Designing an antibody Fv against a winged helix-turn-helix regulator

The target is a winged helix-turn-helix transcriptional regulator from an Acidimicrobiia bacterium, possibly just one domain of it. The site spans helices rich in glutamate, a neighboring pair of strands and adjoining loops.

Target sequence: MDHLDEALRGISDPIRRRILTLLRDKELAAGAIAEEFEVTRPAISHHLRVLRESGLVAERRNGQNRMYSANREGIEVLKEWFHSFFPIDDHVDRESGT

Starting Fv: VH: EVKLLESGPGLVQPSQTLSLTCTVSGFSLTSYYVSWVRQPPGKGLEWIAAIGLFGSKYYNSALKSRLSINRDTSKSQVFLKMNSLQTEDTAIYFCTRLDYKDREYYWGPGTMVTVSS VL: DIQMTQSPPSLSASLGDKVTITCQASQDIIFQLAWYQQKPGKAPRQLIRYATDLSLGTPSRFSGSGSGRDFSFSISNVASEDIASYYCLQHNRGYTFGAGTKLEIK

Folding the sequences together gives this model.
């Protein structure tokens, strides 16, 4: 699937996975994100662009800044795909398997 | 071109089961979430249920015990079932598609369901 | 579940007025909020995404602000085509619409 392929590509890089974790429950400007890493600011901007294009990060304007947060709906595509192999059911599916 | 079209019974009686169909074209059900939203006359919008790319089912928690969402991807159809209808379930029922990357929404025209004796 | 408290339930405005509608979320939704316009007999149309960003084709007299729990939507220079109901929608955890605001022109 185009959306699944894009999301998988988005999480394939360790820096991008760390960015997603940092953005899990908050929004940050690109500069604040860049302060968390030992890479160039152009490299952080590139990673944010890849994440946005993968549907894993949402971006909005806030005055002069662009703010970033994790995109739950894009993350949900990955979650749904993984769960499709081994459906989770607290009552029955663990006993019967898949 | 992306289209969604709802169909349903129009008039139903209390305690009966509502069955709605959303027929889609211009996209695959395996590529996009499809949701149901309802609107009682003169009142606001209420999200009801969705079905995901891989068939995962999502329900409004207040309505979950009465709802069932299913699909037939080969027929490009999404189905909503609601049991134990009451007059408060009278509403226009819409199906929608969201592209979450660009936040583009496609809506059907809606279908009116009246629950009355 | 996240509840959305929208106010006011209705507004009456003159052409050219500025109007403001608010939504308050029961918990932090960051900026995961959209604003919808629904004209009588029509499906809703998204005007603002991510609390602040105009959707494609939204006139610049519409604006949105806020983050966290408190959000505002404004129309500067209200026009006759703005007669509609307006709804916020949170999409941070599930989907919850506000109760709506009906805008009428005097």
């Amino acid at each position: 699937m185009d959306h699944l392929d894009e999301a998988l590509r988005g999480i394939s890089d360790p820096i991008r996975r760390r960015i997603l974790t940092l953005l899990r429950d908050k929004e940050l400007a690109a500069g604040a994100i860049a302060e968390e890493f030992e890479v160039t600011r152009p490299a952080i901007s590139h990673h944010l662009r890849v994440l946005r294009e993968s549907g894993l990060v949402a971006e909005r304007r806030n005055g002069q800044n662009r703010m970033y947060s994790a995109n739950r709906e894009g993350i949900e595509v990955l979650k749904e795909w993984f769960h499709s192999f081994f459906p989770i059911d607290d009552h029955v599916d663990r006993e019967s398997g898949t | 071109e992306v289209k969604l079209l709802e169909s349903g019974p129009g008039l139903v009686q209390p305690s009966q089961t509502l069955s709605l169909t959303c027929t889609v074209s211009g996209f695959s059900l395996t590529s996009y979430y499809v949701s149901w939203v309802r609107q009682p006359p003169g009142k606001g919008l209420e999200w009801i249920a969705a079905i995901g790319l891989f068939g995962s089912k999502y329900y409004n928690s207040a309505l979950k015990s009465r709802l069932s969402i299913n699909r037939d991807t080969s027929k490009s159809q999404v189905f909503l079932k609601m049991n134990s209808l009451q007059t408060e379930d009278t509403a226009i029922y819409f199906c929608t598609r969201l592209d979450y990357k660009d936040r583009e929404y496609y809506w059907g025209p809606g279908t009116m369901v009246t629950v009355s004796s | 579940d996240i509840q959305m408290t929208q106010s006011p339930p209705s507004l009456s405005a003159s052409l050219g007025d500025k109007v403001t509608i608010t939504c308050q979320a029961s918990q932090d939704i960051i900026f995961q909020l959209a604003w919808y316009q629904q004209k009588p007999g029509k499906a809703p149309r998204q005007l603002i995404r991510y609390a602040t960003d105009l959707s494609l084709g939204t006139p610049s007299r519409f604006s949105g602000s806020g983050s966290g729990r408190d959000f505002s939507f404004s129309i500067s220079n209200v026009a006759s085509e703005d007669i509609a109901s307006y709804y916020c929608l949170q999409h941070n955890r599930g989907y919850t619409f506000g109760a709506g605001t009906k805008l009428e022109i005097k």

Every structure and binding outcome here is a computer prediction, not a measurement. The prefixes H: and L: mark the binder's heavy and light chains, and unprefixed residues belong to the target. Numbering runs sequentially along each chain, not by an antibody scheme. Each round makes its swaps in the parent, the best design so far, and is judged against it.

Round 1. What happens with H:Leu53 to Tyr, L:Phe31 to Leu and L:Gly94 to Asn? Result: The variant is expected to be a much weaker binder, and the parent stays. No reliable complex emerges. In the parent, H:Leu53 in CDR-H2 rests against His3 and Val77, while L:Gly94 in CDR-L3 only grazes Arg72. L:Phe31 in CDR-L1 covers Glu27, Ala58, Arg60, Met67, Tyr68 and Ser69, a broad patch that leucine may be too small to span.

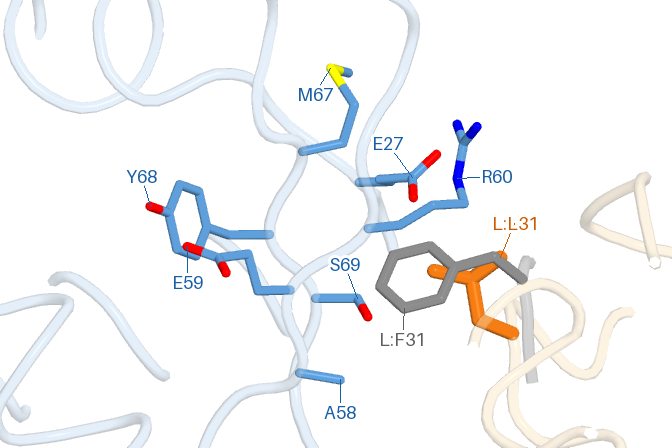
L:Phe31 to Leu near Glu27, Ala58, Arg60 and Tyr68, with the old side chain gray, the new one orange and target residues blue. Here and below, any dashes link polar atoms that lie close in one sampled model; a bond that most other predictions lack is treated as absent in the text.

Round 2. How do H:Tyr33 to Trp, H:Phe54 to Ala and L:Thr52 to Gln fare? Result: The calculation strongly disfavors them. In CDR-H1, H:Trp33 trades a hydrogen bond to Glu80 for packing against Glu76. H:Ala54 keeps the backbone bond to Glu80 but cannot reach Leu4 and Trp81, probably a costly loss of hydrophobic contact. In CDR-L2, L:Gln52 retains the bond to the Arg61 backbone and adds one to Arg60, without rescuing the set.

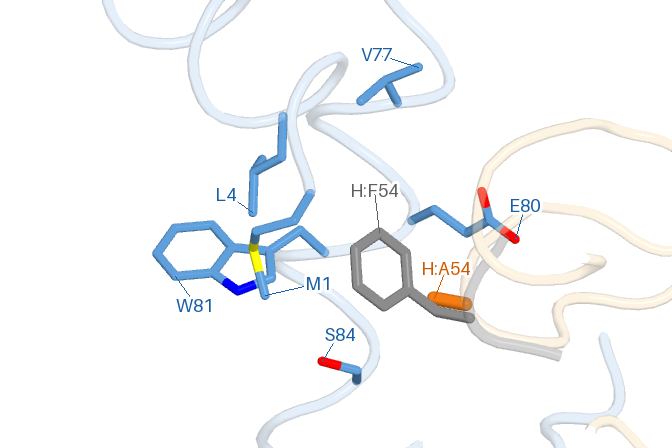
H:Phe54 to Ala near Leu4, Glu80 and Trp81.

Round 3. What about H:Ser56 to Thr with L:Thr52 to Leu? Result: This pair is expected to hurt considerably. H:Thr56 in CDR-H2 preserves serine's hydrogen bonds to Glu80 and also touches Arg94. Elsewhere, H:Lys64 meets Asp93 and L:Gln32 bonds to Ser69. L:Leu52, lacking a hydroxyl, loses the bond to the Arg61 backbone. That may contribute, though the contacts hardly explain so large a drop.

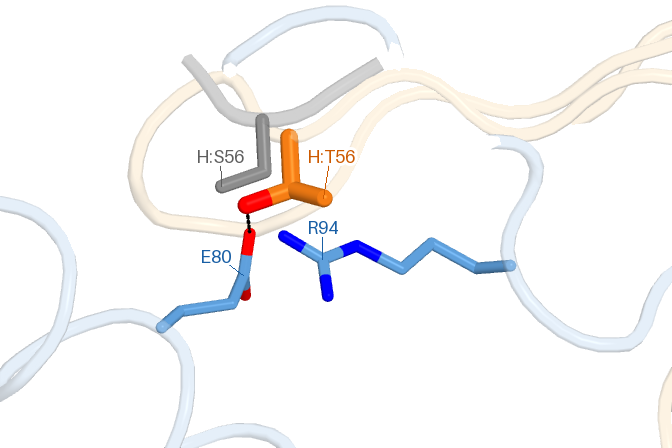
H:Ser56 to Thr beside Glu80 and Arg94.

Round 4. What follows from L:Tyr50 to Met, L:Asp53 to Leu and L:Tyr95 to Gly? Result: A far weaker binder is predicted, with no dependable placement on the target. In the parent's CDR-L2, L:Tyr50 lies against Ala58, and L:Asp53 sits on Arg60 while bonding to the Arg61 backbone. L:Tyr95 in CDR-L3 bonds to Glu73. The swaps remove aromatic surface, a hydroxyl and a negative charge beside arginines, any of which could matter.

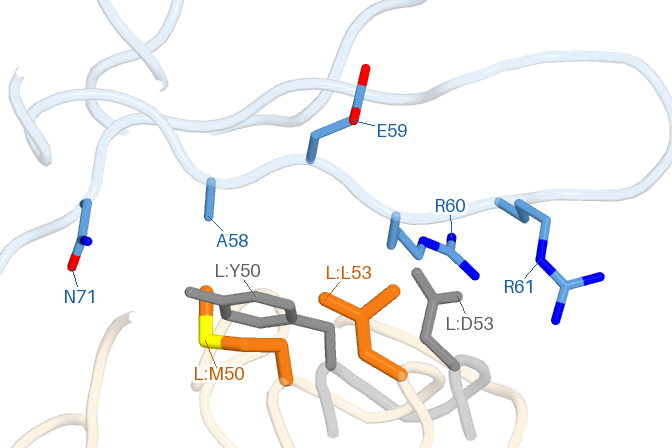
L:Tyr50 to Met and L:Asp53 to Leu, laid onto the parent's pose near Ala58, Arg60 and Arg61.

Round 5. How does the design respond to H:Ser56 to Val, L:Thr52 to His and L:Asp53 to Tyr? Result: The set is heavily disfavored by the calculation, and its pose is uncertain. Valine has no hydroxyl to offer Glu80. Both light-chain swaps put rings where short polar residues bond to the Arg61 backbone, which may crowd that strand.

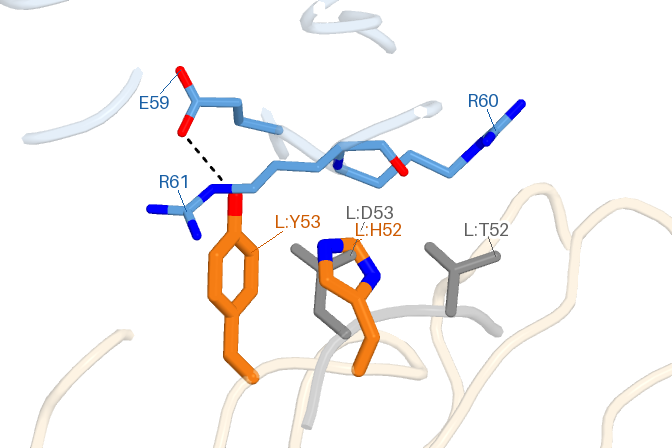
L:Asp53 to Tyr and L:Thr52 to His near Glu59, Arg60 and Arg61.

Round 6. What do H:Tyr58 to His and L:Thr52 to Asp do? Result: They are expected to hurt badly, leaving no trustworthy complex. In the parent, H:Tyr58 in CDR-H2 both lies against Glu76 and bonds to it, and the shorter histidine may not reach. Aspartate could complement the nearby arginines, but it is a poor substitute for threonine's hydroxyl as a donor to the backbone.

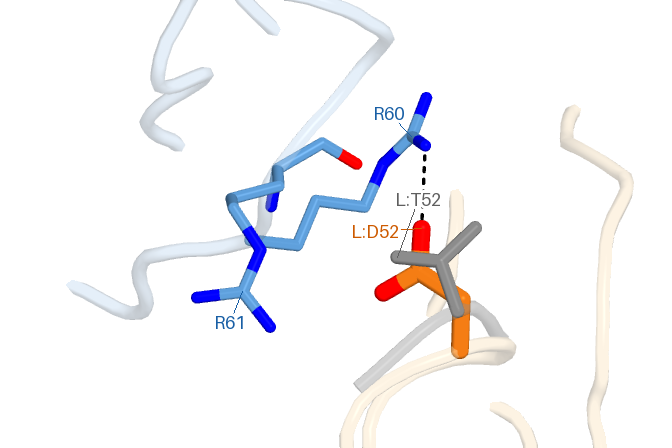
L:Thr52 to Asp beside Arg60 and Arg61.

Round 7. Where do H:Ser31 to Leu and H:Phe54 to Val lead? Result: The variant is expected to be a weaker binder. H:Leu31 in CDR-H1 merely brushes His3, where serine made a backbone hydrogen bond. H:Val54 holds on to Glu80 but, like alanine, loses Leu4 and Trp81. Hydrophobic character without reach seems insufficient here.

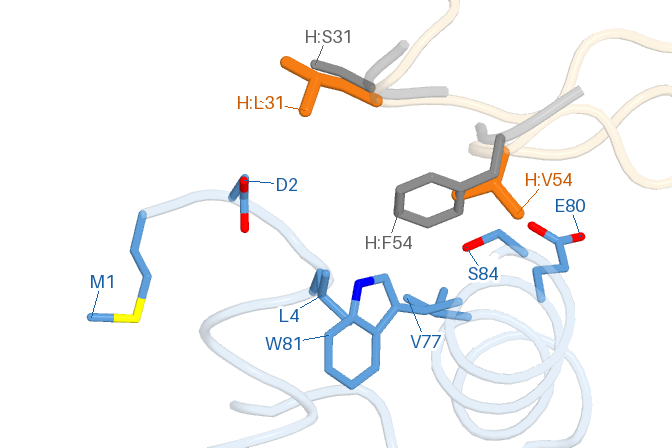
H:Phe54 to Val and H:Ser31 to Leu near Asp2, Leu4, Glu80 and Trp81.

Round 8. What comes of H:Ser56 to Tyr, L:Thr52 to Asp and L:Asp53 to Tyr? Result: The calculation disfavors these by a wide margin. H:Tyr56 spreads over Lys79, Glu80, His83 and Val92 but gives up the hydrogen bonds to Glu80. H:Tyr58 gains contact with Glu80 and loses its bond to Glu76. L:Asp52 forms a salt bridge with Arg60 and L:Gln32 bonds to Ser69, yet L:Tyr53 finds no lasting partner and the Arg61 backbone is released. The new contacts apparently cannot replace the lost bonds.

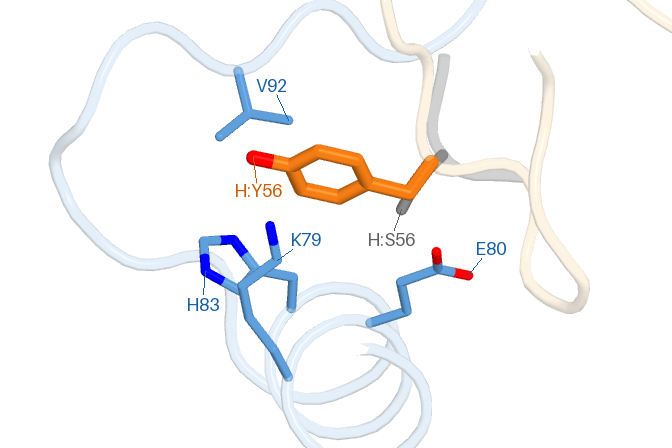
H:Ser56 to Tyr among Lys79, Glu80, His83 and Val92.

Round 9. How about L:Phe31 to Lys with L:Tyr95 to Thr? Result: A much weaker binder is expected, and the Fv cannot be placed with confidence. Lysine might pair with Glu27, but it lacks the flat ring and brings positive charge near Arg60. Threonine keeps a hydroxyl, though probably too close to the backbone to reach Glu73.

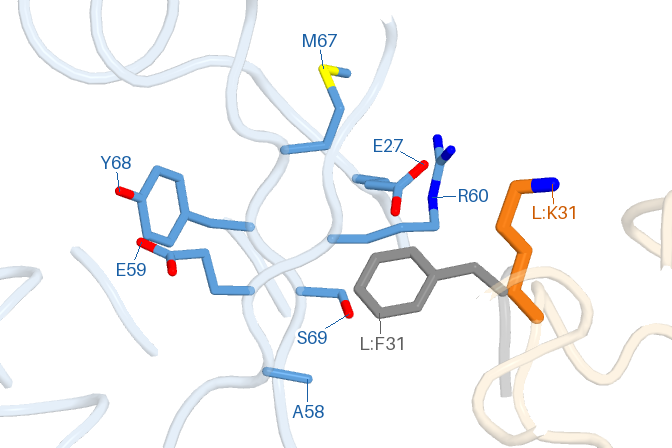
L:Phe31 to Lys near Glu27, Arg60, Met67 and Tyr68.

Round 10. What is the effect of H:Ser56 to Asp and L:Phe31 to Leu? Result: The pair is strongly disfavored by the calculation, with no settled binding geometry. Aspartate puts a negative charge where serine bonds to Glu80, so repulsion is plausible. Leucine again removes the ring from the patch around Ala58 and Tyr68.

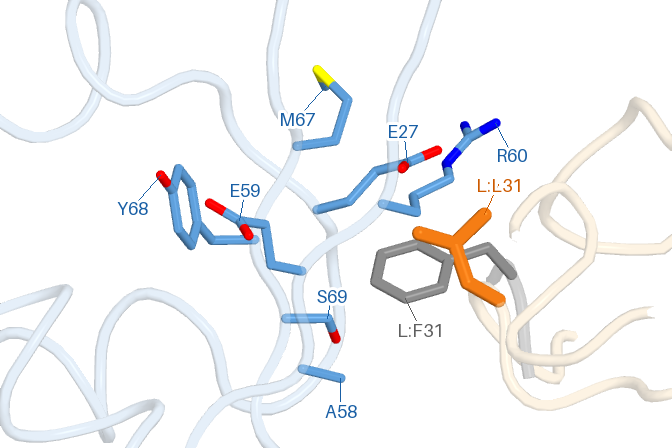
L:Phe31 to Leu, laid onto the parent's pose near Glu27, Ala58, Arg60 and Tyr68.

Round 11. What happens with H:Phe54 to Trp and L:Gly94 to Leu? Result: Predicted binding is about the same, so the parent is retained. H:Trp54 still covers Leu4, Glu80 and Trp81, suggesting that another large aromatic can serve here. L:Leu94 gains a backbone bond to Arg72. Against that, bonds from H:54 and H:Ser56 to Glu80 and from H:Tyr58 to Glu76 are lost, and H:Tyr100 leaves His3. Gains and losses may cancel.

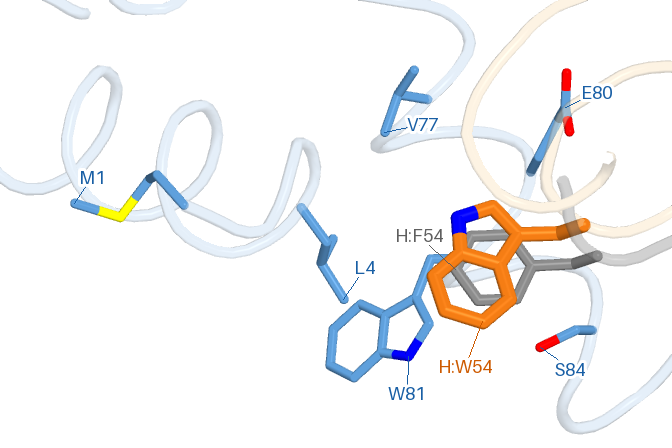
H:Phe54 to Trp near Leu4, Glu80 and Trp81.

Round 12. How do H:Tyr58 to Lys, L:Ile30 to Val and L:Gln32 to Asp fare? Result: The variant is expected to be a stronger binder and becomes the parent. H:Lys58 replaces the hydrogen bond to Glu76 with a salt bridge. In CDR-L1, L:Val30 keeps isoleucine's contacts with Asp25, Lys26 and Glu27. L:Asp32 makes no sustained contact, where glutamine skimmed Ala58, Ser69 and Ala70. Elsewhere, L:Arg93 pairs with Asp25 and lies against Arg72, and H:Tyr33 packs against Glu80. The new charge pairs may help, but no swap is tested alone.

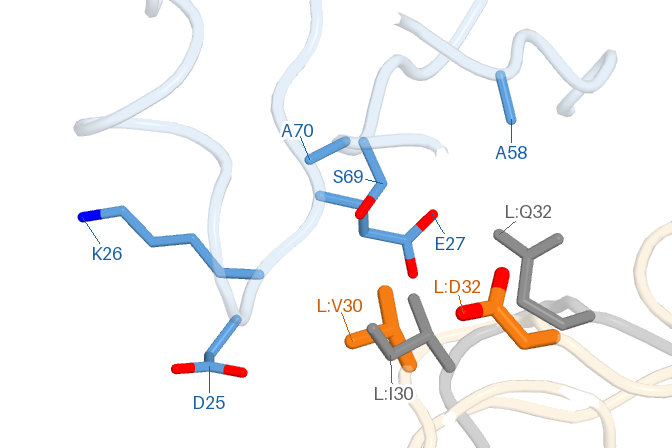
L:Ile30 to Val and L:Gln32 to Asp near Asp25, Lys26, Glu27, Ala58 and Ser69.

Round 13. What about H:Lys58 to Tyr with L:Asp32 to Phe? Result: The calculation favors the pair, and both swaps carry forward alongside L:Val30. H:Tyr58 restores its hydrogen bond to Glu76, so that salt bridge is dispensable. L:Phe32 settles against Ala58, Ser69 and Asn71, plausibly filling space that aspartate left unused. L:His91 now bonds to Glu73, and H:Ser56 gains a backbone bond to Glu80. Meanwhile L:Phe31 lets go of Met67, and H:Tyr33 loses its packing against Glu80.

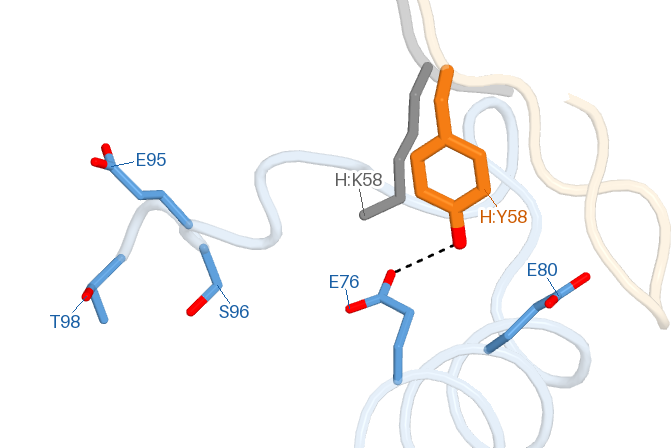
H:Lys58 to Tyr near Glu76 and Glu80.

Round 14. What do L:Val30 to Gly and L:Tyr50 to Met do? Result: They are expected to hurt severely, and the parent stands. No credible complex is predicted. Glycine has no side chain to lay against the loop from Asp25 to Glu27, and it may loosen CDR-L1. Flexible methionine may poorly mimic the ring that now rests on Ala58 and Arg60.

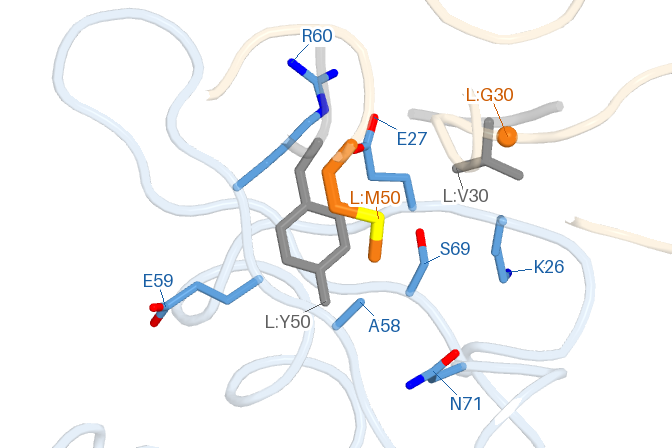
L:Tyr50 to Met and L:Val30 to Gly near Lys26, Glu27, Ala58 and Arg60.

Round 15. What follows from H:Leu53 to Ser and L:Phe32 to Ser? Result: This variant is expected to be a far weaker binder. H:Ser53 keeps the backbone bond to Glu80 but abandons His3 and Val77, and L:Ser32 has no stable contact. H:Tyr32 picks up His3, while L:Tyr50 loses Arg60 and L:Arg93 loses its salt bridge to Asp25. Stripping nonpolar surface from both chains probably accounts for the drop.

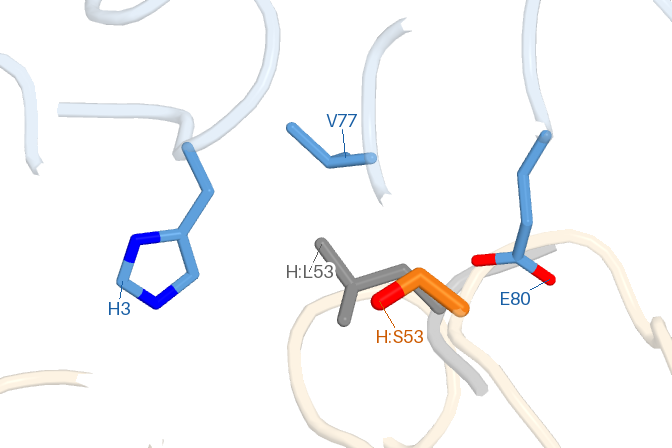
H:Leu53 to Ser near His3, Val77 and Glu80.

Round 16. How does the design respond to H:Tyr33 to Asp and L:Phe31 to Leu? Result: The calculation strongly disfavors the pair and offers no reliable pose. Aspartate replaces a hydrogen-bond donor to Glu80 with a like charge. Leucine once more takes away the ring at L:31, though its share of the damage cannot be separated out.

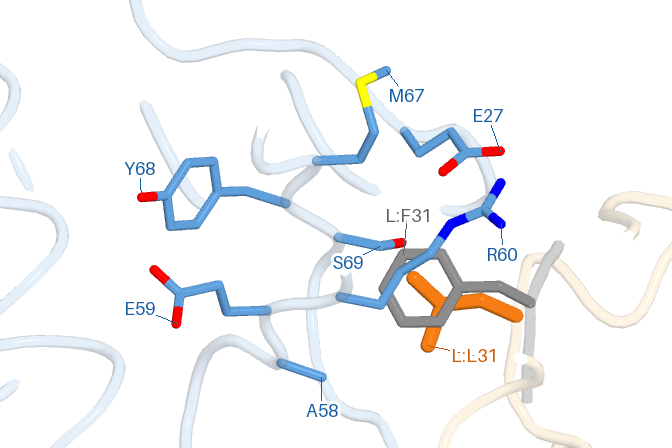
L:Phe31 to Leu, laid onto the parent's pose near Glu27, Arg60, Tyr68 and Ser69.

Round 17. Where do H:Leu53 to Met, H:Ser56 to Asp and H:Tyr100 to Phe lead? Result: A much weaker binder is expected, with its position unresolved. In the parent, H:Tyr100 in CDR-H3 nestles among His3, Gly55, Glu73, Gly74 and Val77. Phenylalanine keeps that ring, and methionine keeps H:53 nonpolar. Aspartate beside Glu80 is thus the most obvious suspect, though the milder swaps are not cleared.

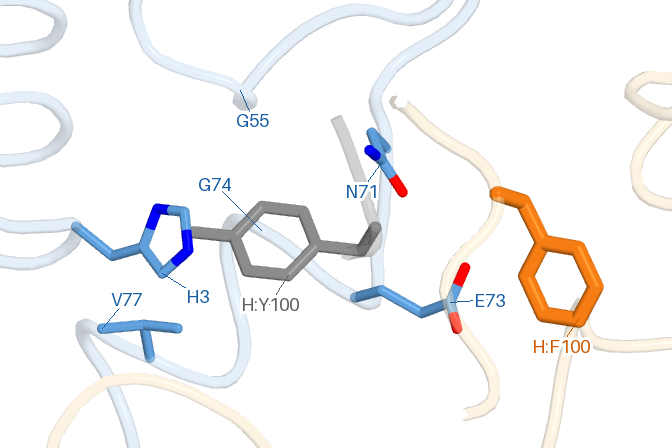
H:Tyr100 to Phe, laid onto the parent's pose near His3, Gly55, Glu73, Gly74 and Val77.

The best design overall comes from round 13. It differs from the start by L:Ile30 to Val and L:Gln32 to Phe, has a confidently modelled interface, and is expected to be a much stronger binder.

Final Fv: VH: EVKLLESGPGLVQPSQTLSLTCTVSGFSLTSYYVSWVRQPPGKGLEWIAAIGLFGSKYYNSALKSRLSINRDTSKSQVFLKMNSLQTEDTAIYFCTRLDYKDREYYWGPGTMVTVSS VL: DIQMTQSPPSLSASLGDKVTITCQASQDIVFFLAWYQQKPGKAPRQLIRYATDLSLGTPSRFSGSGSGRDFSFSISNVASEDIASYYCLQHNRGYTFGAGTKLEIK

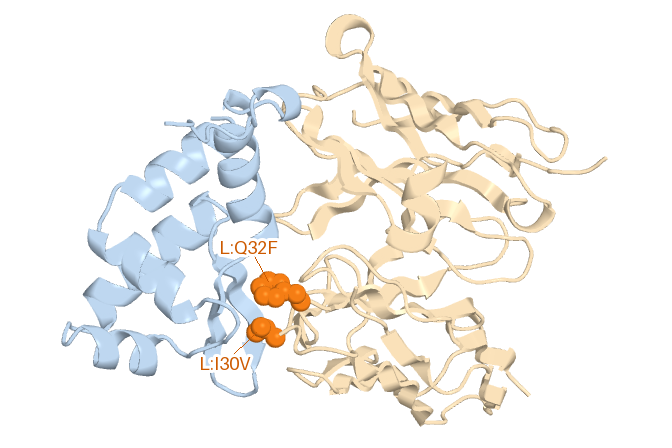
The final complex, with the target pale blue, the binder pale orange and side chains that differ from the start as orange spheres.

What does this target want from a binder? Every round combines swaps, so these preferences are inferences. On the helices, the predictions favor hydrogen-bond donors and positive charges facing the acids. H:Tyr33, H:Ser56 and the CDR-H2 backbone meet Glu80, and tyrosine or lysine at H:58 meets Glu76. H:Arg103, L:His91 and L:Tyr95 surround Glu73, while H:Lys101 pairs with Glu6. Nonpolar support comes from a large aromatic at H:54 over Leu4 and Trp81, with H:Leu53 and H:Tyr100 against His3 and Val77.

On the strands and loops, the predictions favor rings at L:31, L:32 and L:50 around Ala58, and a branched nonpolar residue at L:30. They also favor keeping the short, polar L:Thr52 and L:Asp53 along the Arg61 backbone, and L:Arg93 paired with Asp25.

The calculation disfavors designs that put acids next to Glu80, shrink H:54, replace L:Phe31 or H:Ser56, or trade the hydrogen bonds to the Arg61 backbone for bulk.